# Side-chain chemistry at the interface of an antibody Fv and a galectin-2-like protein

The site posed a problem of mixed chemistry. Its strands and loops placed aromatic rings and leucines beside charged side chains, so a binder had to cover nonpolar surface while accommodating groups that are costly to take out of water. The target was a galectin-2-like protein from placental mammals, possibly a single domain of it, and the binder was an antibody Fv.

Target sequence: MEMKMGMTFTIKGKIHNCIDSFYIKLGQGKDLLNLVFNPRFDESAIVLNSWDGTNWGQELRVDHMCFSPGSDVKFTMVFQGNQFQVTLPDGYVISFPNRTSALRLCKWSLRLLLSS

Starting Fv: VH: QVQLPESGPRLVKPSETLSLTCSVSGESINKSDDYWTWIRQHPGKGLEWIGNIDFVMFKLYSPSLKTRLTISIDTSKNQFYLRLNSATAADTAVYYCARATSDDDLESDDPYYMDVWGQGTTVTVSS VL: DIVMTQSPLSLPVTPGEPASISCRSSQSLLDSYGYSYLDWYLQKPGQSPQLLIYLASNRFSGVPDRFSGSGSGTYFTLKISRVEAEDVGVYYCMQSLHGFATFGQGTKVEIK

The predicted pose of the binder on its target:
């Protein structure tokens, strides 16, 4: 699936009840990740970062945890070209910079979120 | 050529912690499609998946072991680890580490398969 | 809690003859794209397991073409078109749907 500038990616599903975190990866390729969105239940924080194939970028940590294992969720991500905008299930908005000049993303995956 | 030697104590006393190391050689542990995996095999029995970890420290544990289990990763040493607390004789097994990887050319929900296995190390839990 | 059931558990074979092993899951192994998360592994005597088939039907690199996998959803088959002496060992199916993996009990293939 290709994600173009201005596209909204709606995530709807059920979080698995036996996990310590889940994540969504969006990138230009398997080892060039523009956004890793990683709610961590064991740290009570949402962690966002980028991977350039060699190094992690500067981590953004958000203490606004509105996810829990075993719960149903619905939230959105918008790729705006210069940034990503993530709207959490309760309406809280996180902005994360796109650290490359890419206008199209072609690699994504969900980990341990049962889609509907 | 990727190799995954397992190491650690071969004898563990009951109630103590079983601790193993998998050393990854021939590639970096910092790949986004790889899941670094522990599997065990009890004497005369089949394979049992224990859990895995990836380079973002995303962990997945067998529900039957989750309360005693810690899997961790050290990217600077290119190693990942198994800790199993409160060992009993039922934990006696051959322990394997494995690389689970996914086919990144497929549009899918991120399947994986274990394409590289270590040689295995026998751990005995006995008083 | 997906249970994998193999049949048979013991399979004596004559070299040159075909062999077939089945694997049944307690739940569908299909993802939203139609892939079945079912793999086959072989553990030869005294060795670590090795991958044979992934995603039900894809032969792993270096695996001889006498091995084939088929099936979808809940029922899967591994076939060996012409068994060779080196094919002895224990065959396992494994599911990895939702990231948690479970193995079947194993099928011991041996020369009779």
């Amino acid at each position: 699936m290709e994600m173009k500038m201005g596209m909204t990616f709606t995530i709807k599903g059920k979080i698995h009840n036996c996990i310590d975190s889940f994540y969504i990866k969006l990138g230009q390729g398997k080892d060039l990740l523009n956004l890793v969105f990683n709610p961590r239940f064991d740290e009570s924080a949402i962690v966002l970062n980028s991977w350039d194939g060699t190094n992690w970028g500067q981590e953004l940590r958000v203490d606004h945890m509105c996810f829990s294992p075993g719960s149903d969720v619905k939230f959105t991500m918008v790729f705006q070209g210069n940034q990503f905008q993530v709207t959490l299930p309760d309406g809280y908005v996180i902005s994360f910079p796109n650290r490359t000049s890419a206008l199209r993303l072609c690699k994504w995956s969900l980990r341990l979120l049962l889609s509907s | 050529q990727v190799q995954l030697p397992e190491s650690g104590p071969r004898l563990v006393k009951p109630s103590e912690t079983l601790s193993l190391t998998c050393s990854v050689s021939g590639e970096s542990i910092n790949k986004s499609d790889d899941y670094w995996t522990w599997i065990r095999q009890h004497p005369g029995k089949g394979l049992e998946w224990i859990g895995n970890i990836d380079f973002v420290m995303f962990k997945l544990y067998s529900p039957s072991l989750k309360t005693r289990l810690t899997i961790s990763i050290d990217t600077s040493k290119n190693q990942f680890y198994l800790r199993l607390n409160s060992a009993t004789a039922a934990d006696t097994a051959v322990y394997y580490c494995a690389r689970a990887t996914s086919d990144d050319d497929l549009e899918s929900d991120d399947p994986y398969y274990m394409d590289v296995w270590g040689q295995g190390t026998t751990v005995t839990v006995s008083s | 809690d997906i249970v994998m059931t193999q049949s048979p558990l013991s399979l004596p074979v004559t070299p040159g003859e075909p062999a077939s092993i089945s694997c049944r899951s307690s739940q569908s192994l299909l993802d939203s794209y139609g892939y079945s998360y079912l793999d086959w592994y072989l553990q030869k005597p005294g060795q670590s397991p090795q991958l044979l088939i992934y995603l039900a039907s894809n032969r792993f690199s270096g695996v001889p073409d006498r091995f084939s996998g088929s099936g979808s959803g809940t029922y899967f088959t591994l076939k060996i078109s012409r068994v060779e002496a080196e094919d002895v060992g224990v065959y396992y199916c494994m599911q990895s749907l939702h990231g948690f993996a479970t193995f079947g009990q194993g099928t011991k293939v041996e020369i009779k």

Nothing was measured in the laboratory: every structure and outcome was computed. At each step, a script applied one or more swaps to the baseline, the best design up to that point. Binder residues carry H: (heavy chain) or L: (light chain), and unprefixed residues belong to the target. Numbering runs sequentially along each chain rather than following an antibody scheme.

## CDR-H1, CDR-H2 and the aromatic patch

In step 1, predicted affinity after H:p.Asn30Gly and H:p.Lys59Glu stood far below that of the baseline. H:Asn30, in CDR-H1, had rested against Trp51, whereas H:Lys59, in CDR-H2, had no stable partner. The variant could not be placed reliably on the target. Glycine may have loosened its loop, or the charge reversal may have disturbed CDR-H2.

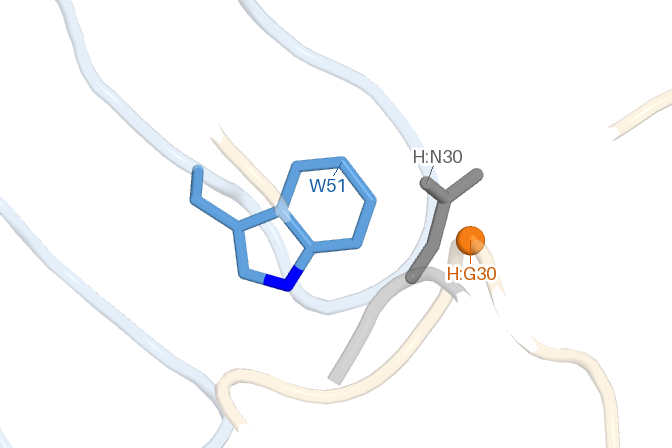
H:p.Asn30Gly beside Trp51, with the old side chain in gray, the new one in orange and target residues in blue. Throughout, dashed lines are the polar contacts of just the one model drawn; the text counts only contacts that most of the models share.

In step 2, with H:p.Tyr35Trp, H:p.Phe55Tyr and H:p.Phe58Glu, affinity was expected to decrease sharply. H:Tyr35 in CDR-H1 had lain against Arg111. In CDR-H2, H:Phe55 had met Trp51 and Trp56, and H:Phe58 had covered Ser21, Tyr23, Arg111 and Leu112. No dependable complex emerged. Replacing that broadly engaged ring with a carboxylate was a plausible cause, although it was not tested alone.

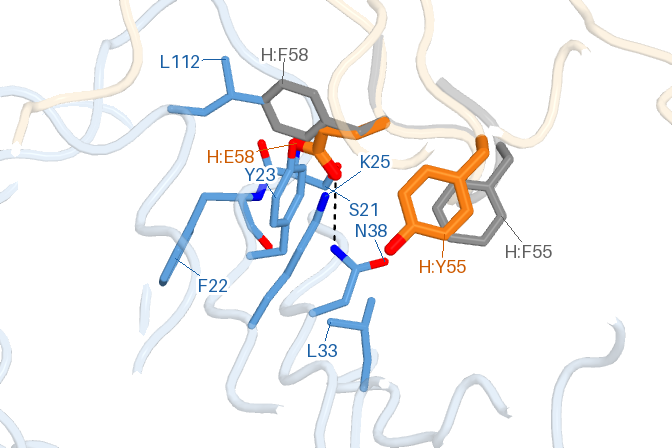
H:p.Phe58Glu and H:p.Phe55Tyr, with Ser21, Tyr23, Leu33 and Leu112 among the residues drawn.

The computed verdict on step 3, H:p.Val56Thr with H:p.Leu60Met in CDR-H2, was reduced binding. H:Val56 had touched Tyr23 and Trp56, but threonine kept only Trp56. Methionine retained the leucine's contact with Leu112 and reached Ile19. H:Asp54 traded its hydrogen bond to Tyr23 for a salt bridge with Lys25, and CDR-H1 lost contacts with Lys25 and Lys30. A hydroxyl may have suited this aromatic patch less well than the methyl it replaced.

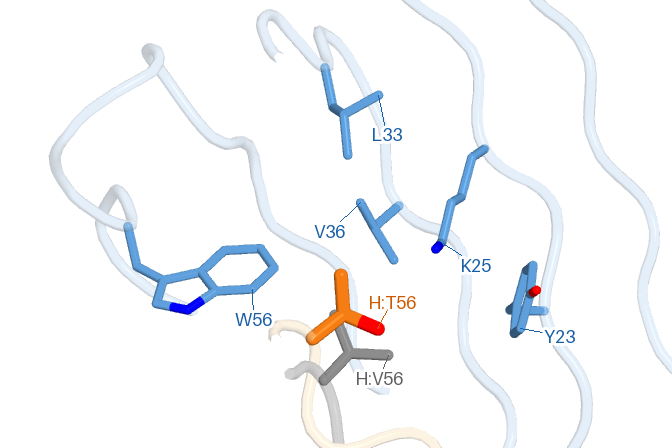
H:p.Val56Thr with Tyr23, Val36 and Trp56.

As a result of H:p.Ser32Asn, H:p.Asp33Lys and H:p.Leu60Gln in step 4, predicted affinity was lost. In CDR-H1, H:Ser32 had hydrogen-bonded to Lys25, Lys30 and Asp31, and H:Asp33 had leaned on Lys30. The variant's binding mode was uncertain. The new lysine might have repelled the target's lysines, while glutamine offered Leu112 a more polar neighbour.

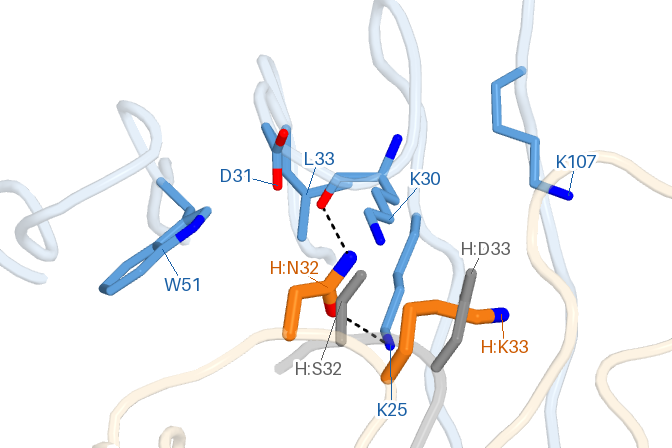
H:p.Ser32Asn and H:p.Asp33Lys with Lys25, Lys30 and Asp31.

## The surface around Leu112 and His16

Introducing H:p.Leu60Met and L:p.Phe100Trp in step 5 lowered modelled affinity. Methionine preserved the contact with Leu112. In CDR-L3, tryptophan kept the phenylalanine's contact with His16 and added Cys18, and elsewhere H:Asp105 paired with Lys107. These contacts did not explain the decline.

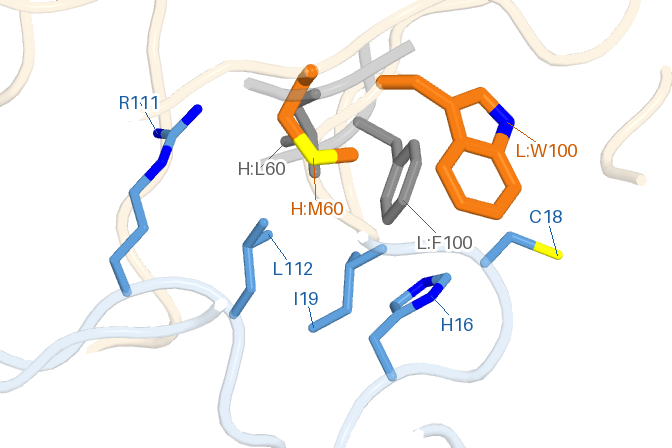
L:p.Phe100Trp and H:p.Leu60Met with His16, Cys18 and Leu112.

In step 6, computed affinity after H:p.Asn30Asp, H:p.Phe58Asp and H:p.Leu60Ile stood well beneath that of the baseline. The original residues had engaged Trp51, the patch around Tyr23, and Leu112, respectively, but the variant found no convincing orientation. As in step 2, a large loss accompanied an acid at H:58, suggesting that proximity to Arg111 could not make up for the missing ring.

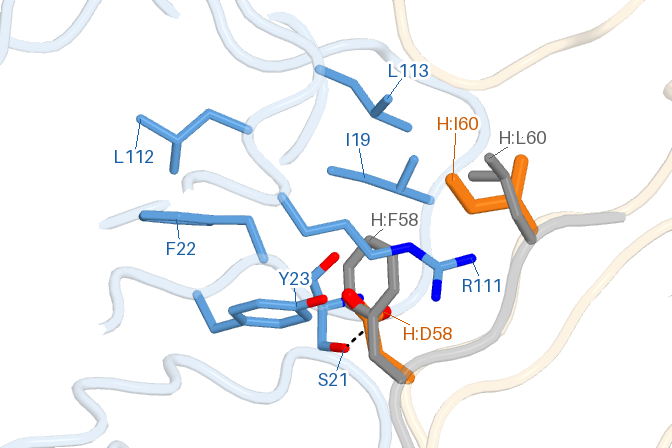
H:p.Phe58Asp and H:p.Leu60Ile with Ser21, Tyr23, Arg111 and Leu112.

## The region facing Arg111

In step 7, with H:p.Tyr35Gly, H:p.Phe55Tyr and L:p.Phe100Tyr, affinity was predicted to fall steeply. Glycine removed the side chain that had met Arg111, and the tyrosines added hydroxyls to rings that had faced the two tryptophans and His16. The complex was too uncertain for its contacts to be read. H:Tyr55 had also featured in step 2, but likewise among other swaps.

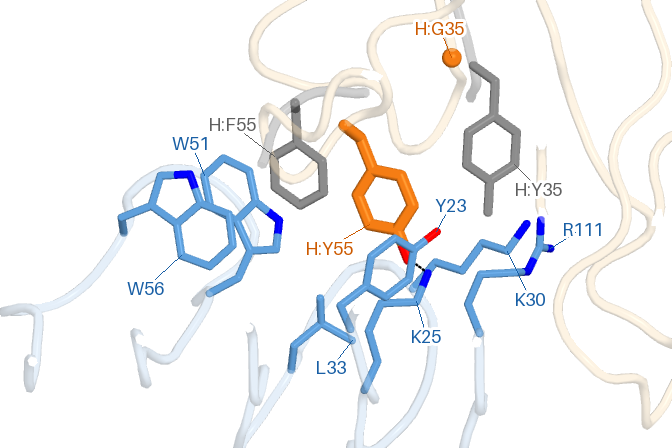
H:p.Phe55Tyr and H:p.Tyr35Gly with Trp51, Trp56 and Arg111.

The predicted verdict on step 8, H:p.Tyr35Asp, was improved binding. Where tyrosine had simply lain against Arg111, aspartate formed a salt bridge with it. Because this swap came alone, the gain belonged to it, probably through charge pairing that neither tryptophan nor glycine could have supplied. This design became the baseline.

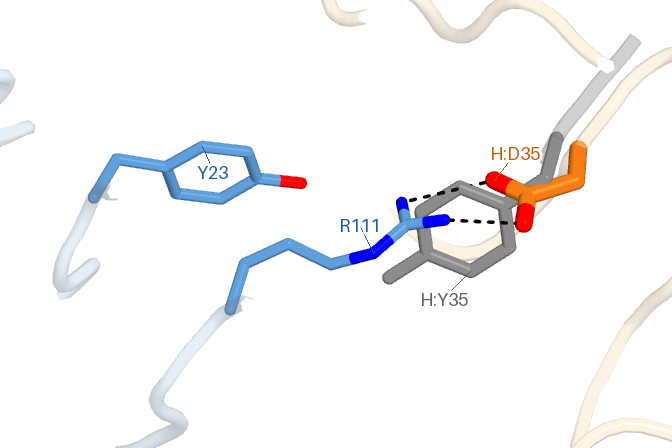
H:p.Tyr35Asp with Tyr23 and Arg111.

## The CDR3 loops

As a result of H:p.Asp104Ala, H:p.Leu106Met and L:p.Phe100Tyr in step 9, modelled affinity was lost. In the new baseline, H:Asp104 of CDR-H3 had formed a salt bridge with Lys107, whereas alanine made only a backbone hydrogen bond. H:106 had no lasting partner as either residue. L:Tyr100 stayed against His16 and, like H:Lys66, gained a hydrogen bond to the Cys18 backbone, while H:Asp33 lost touch with Lys30. The forfeited charge pair may have outweighed the new bonds.

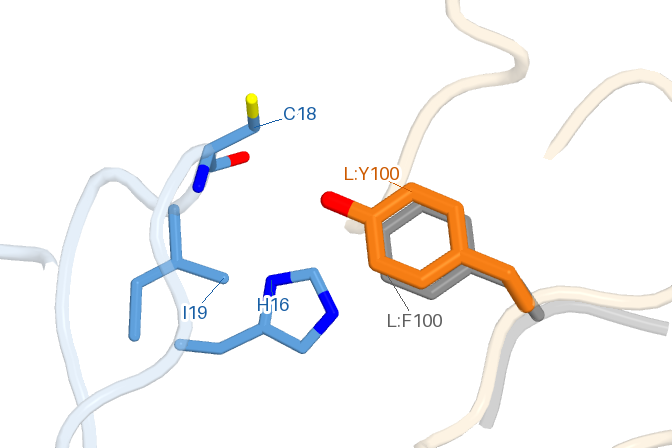
L:p.Phe100Tyr with His16, Cys18 and Ile19.

Introducing H:p.Phe55Leu, L:p.Leu97Ile and L:p.His98Gln in step 10 lowered predicted affinity. H:Phe55 had spanned Leu33, Trp51 and Trp56, but leucine reached only Trp51, and H:Asp33 lost a salt bridge with Lys25. In CDR-L3, L:97 remained unengaged, and glutamine kept the histidine's contacts with His16 and Leu114. The loss of aromatic surface at H:55 seemed the likeliest cause.

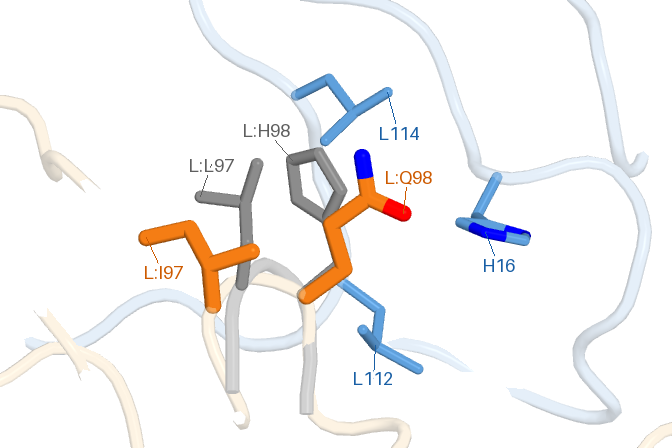
L:p.His98Gln and L:p.Leu97Ile with His16, Leu112 and Leu114.

In step 11, expected affinity after H:p.Asp110Gln, L:p.Leu30Val and L:p.His98Gln stood above that of the baseline. H:Asp110 in CDR-H3 had only grazed Leu110, whereas glutamine settled against Arg111, and the adjacent H:Asp109 now touched Leu110 and hydrogen-bonded to its backbone. L:Gln98 kept its contacts with His16 and Leu114 and added a hydrogen bond to His16. L:30, in CDR-L1, had no steady partner before or after. Either glutamine could have helped, but neither was isolated. All three swaps were carried forward.

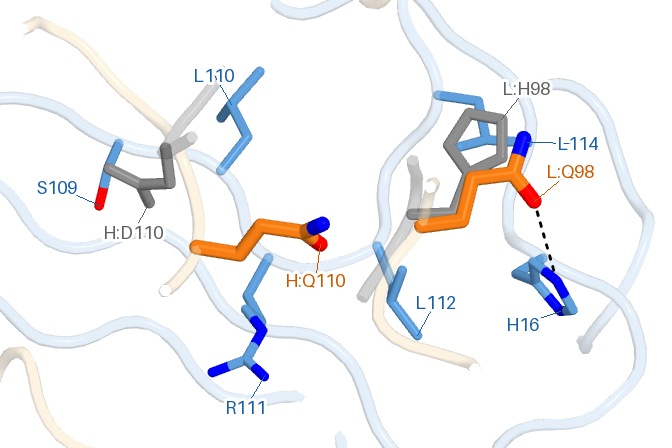
L:p.His98Gln and H:p.Asp110Gln with His16, Leu110, Arg111 and Leu114.

## CDR-H1 and its neighbours

In step 12, with H:p.Asn30Leu and H:p.Asp34Lys, affinity was predicted to increase. Leucine met Trp51 as asparagine had, plausibly offering the indole a better nonpolar partner. H:34 made no persistent contact with either charge. H:Phe55 gained a backbone hydrogen bond to Trp56, while H:Asp109 let go of Leu110 and L:Gln98 no longer lay against His16. The two swaps could not be separated, and both entered the baseline.

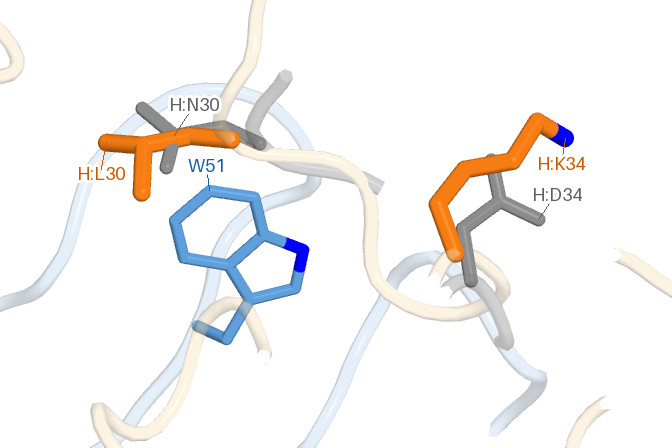
H:p.Asn30Leu and H:p.Asp34Lys with Trp51.

The modelled verdict on step 13, H:p.Ser32Asn with H:p.Asn52His and H:p.Leu60Arg, was reduced binding. Asparagine preserved the serine's hydrogen bond to the Lys30 backbone, pressed against that residue and bonded to Lys25. H:52, in CDR-H2, only brushed Arg111 in either form. Arginine at H:60 gave up the Leu112 contact and brought a positive charge close to Arg111, which probably accounted for the decline.

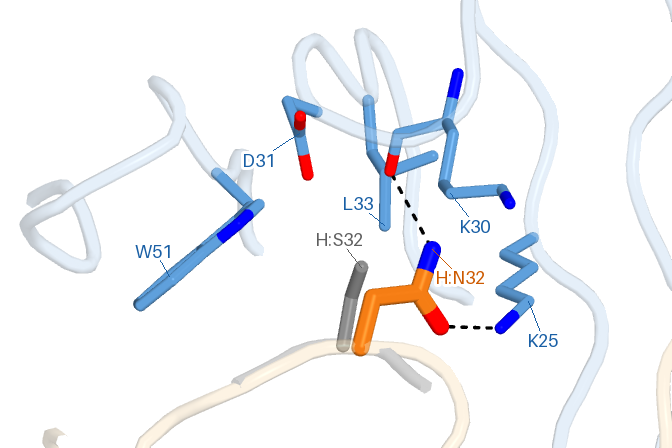
H:p.Ser32Asn with Lys25, Lys30 and Asp31.

As a result of H:p.Leu30Asn, H:p.Asp35Ile and L:p.Gln98His in step 14, computed affinity was lost. The restored asparagine still met Trp51. The restored histidine traded packing against Leu114 for a bond to its backbone and touched Ser116. Isoleucine, however, abandoned Arg111. H:Asp54 also lost its salt bridge with that residue, and backbone hydrogen bonds from H:Phe55 to Trp56 and H:Val56 to Arg40 disappeared. New CDR-H3 contacts with Lys25 and Ser109 apparently did not compensate. The result fitted step 8, although the reversions may have contributed.

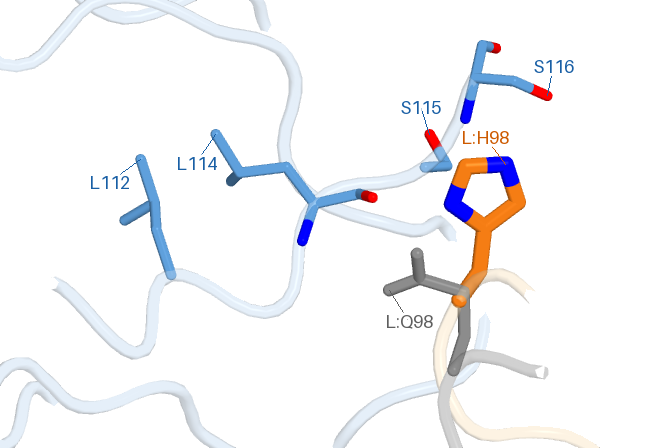
L:p.Gln98His with Leu112, Leu114 and Ser116.

Introducing H:p.Ser32Val in step 15 kept predicted affinity about level. Valine exchanged the serine's hydrogen bond to the Lys30 backbone for contact with Trp51. H:Asp33 switched its salt bridge from Lys30 to Lys25, and H:Tyr112 came against Arg111. Gains and losses seemed to cancel, and the baseline retained serine.

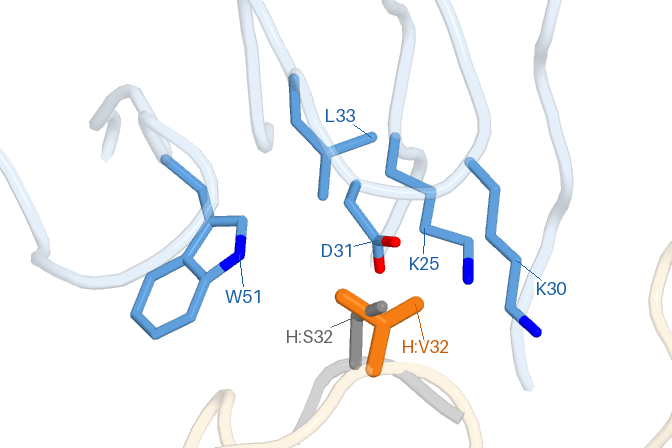
H:p.Ser32Val with Lys25, Lys30 and Trp51.

## The interface as a whole

The best design came from step 12 and carried H:p.Asn30Leu, H:p.Asp34Lys, H:p.Tyr35Asp, H:p.Asp110Gln, L:p.Leu30Val and L:p.His98Gln. Its interface was modelled with confidence, and it was predicted to bind far better than the starting Fv.

Final Fv: VH: QVQLPESGPRLVKPSETLSLTCSVSGESILKSDKDWTWIRQHPGKGLEWIGNIDFVMFKLYSPSLKTRLTISIDTSKNQFYLRLNSATAADTAVYYCARATSDDDLESDQPYYMDVWGQGTTVTVSS VL: DIVMTQSPLSLPVTPGEPASISCRSSQSLVDSYGYSYLDWYLQKPGQSPQLLIYLASNRFSGVPDRFSGSGSGTYFTLKISRVEAEDVGVYYCMQSLQGFATFGQGTKVEIK

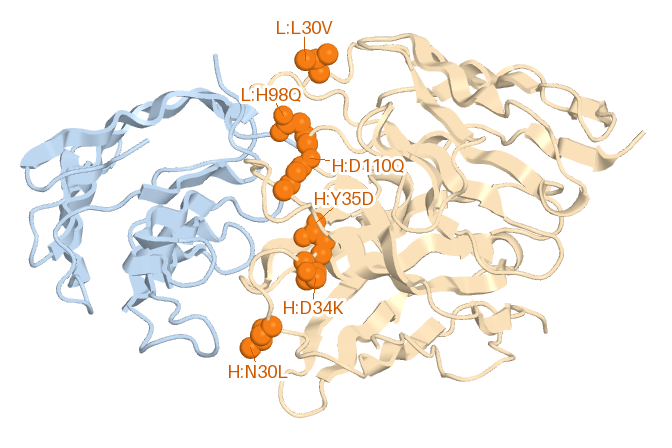
The final complex, with the target in pale blue, the binder in pale orange and side chains that differ from the start as orange spheres.

The predictions favoured a nonpolar CDR-H2 core. H:Phe55 lay against Leu33, Trp51 and Trp56; H:Val56 against Tyr23, Val36, Asn38 and Trp56; H:Phe58 across Ser21, Tyr23, Arg111 and Leu112; and H:Leu60 against Leu112. Around that core, the best-supported preference was aspartate at H:35, which shared Arg111 with H:Asp54. H:Asp33 paired with Lys30, and the framework residue H:Lys66 with Asp20. At the edges, the favoured design placed leucine at H:30 beside Trp51, glutamine at L:98 beside Leu114, and phenylalanine at L:100 against His16 and Ile19, while H:32 accepted serine or valine.

The predictions disfavoured designs with an acid at H:58, tyrosine or leucine at H:55, threonine at H:56, a larger ring at L:100, positive charge at H:33 or H:60, or loss of the acid at H:35 or H:104. Each of these warnings rested on combined swaps and so remained an inference. Overall, the models favoured keeping the target's aromatic patch covered and giving Arg111 a carboxylate partner.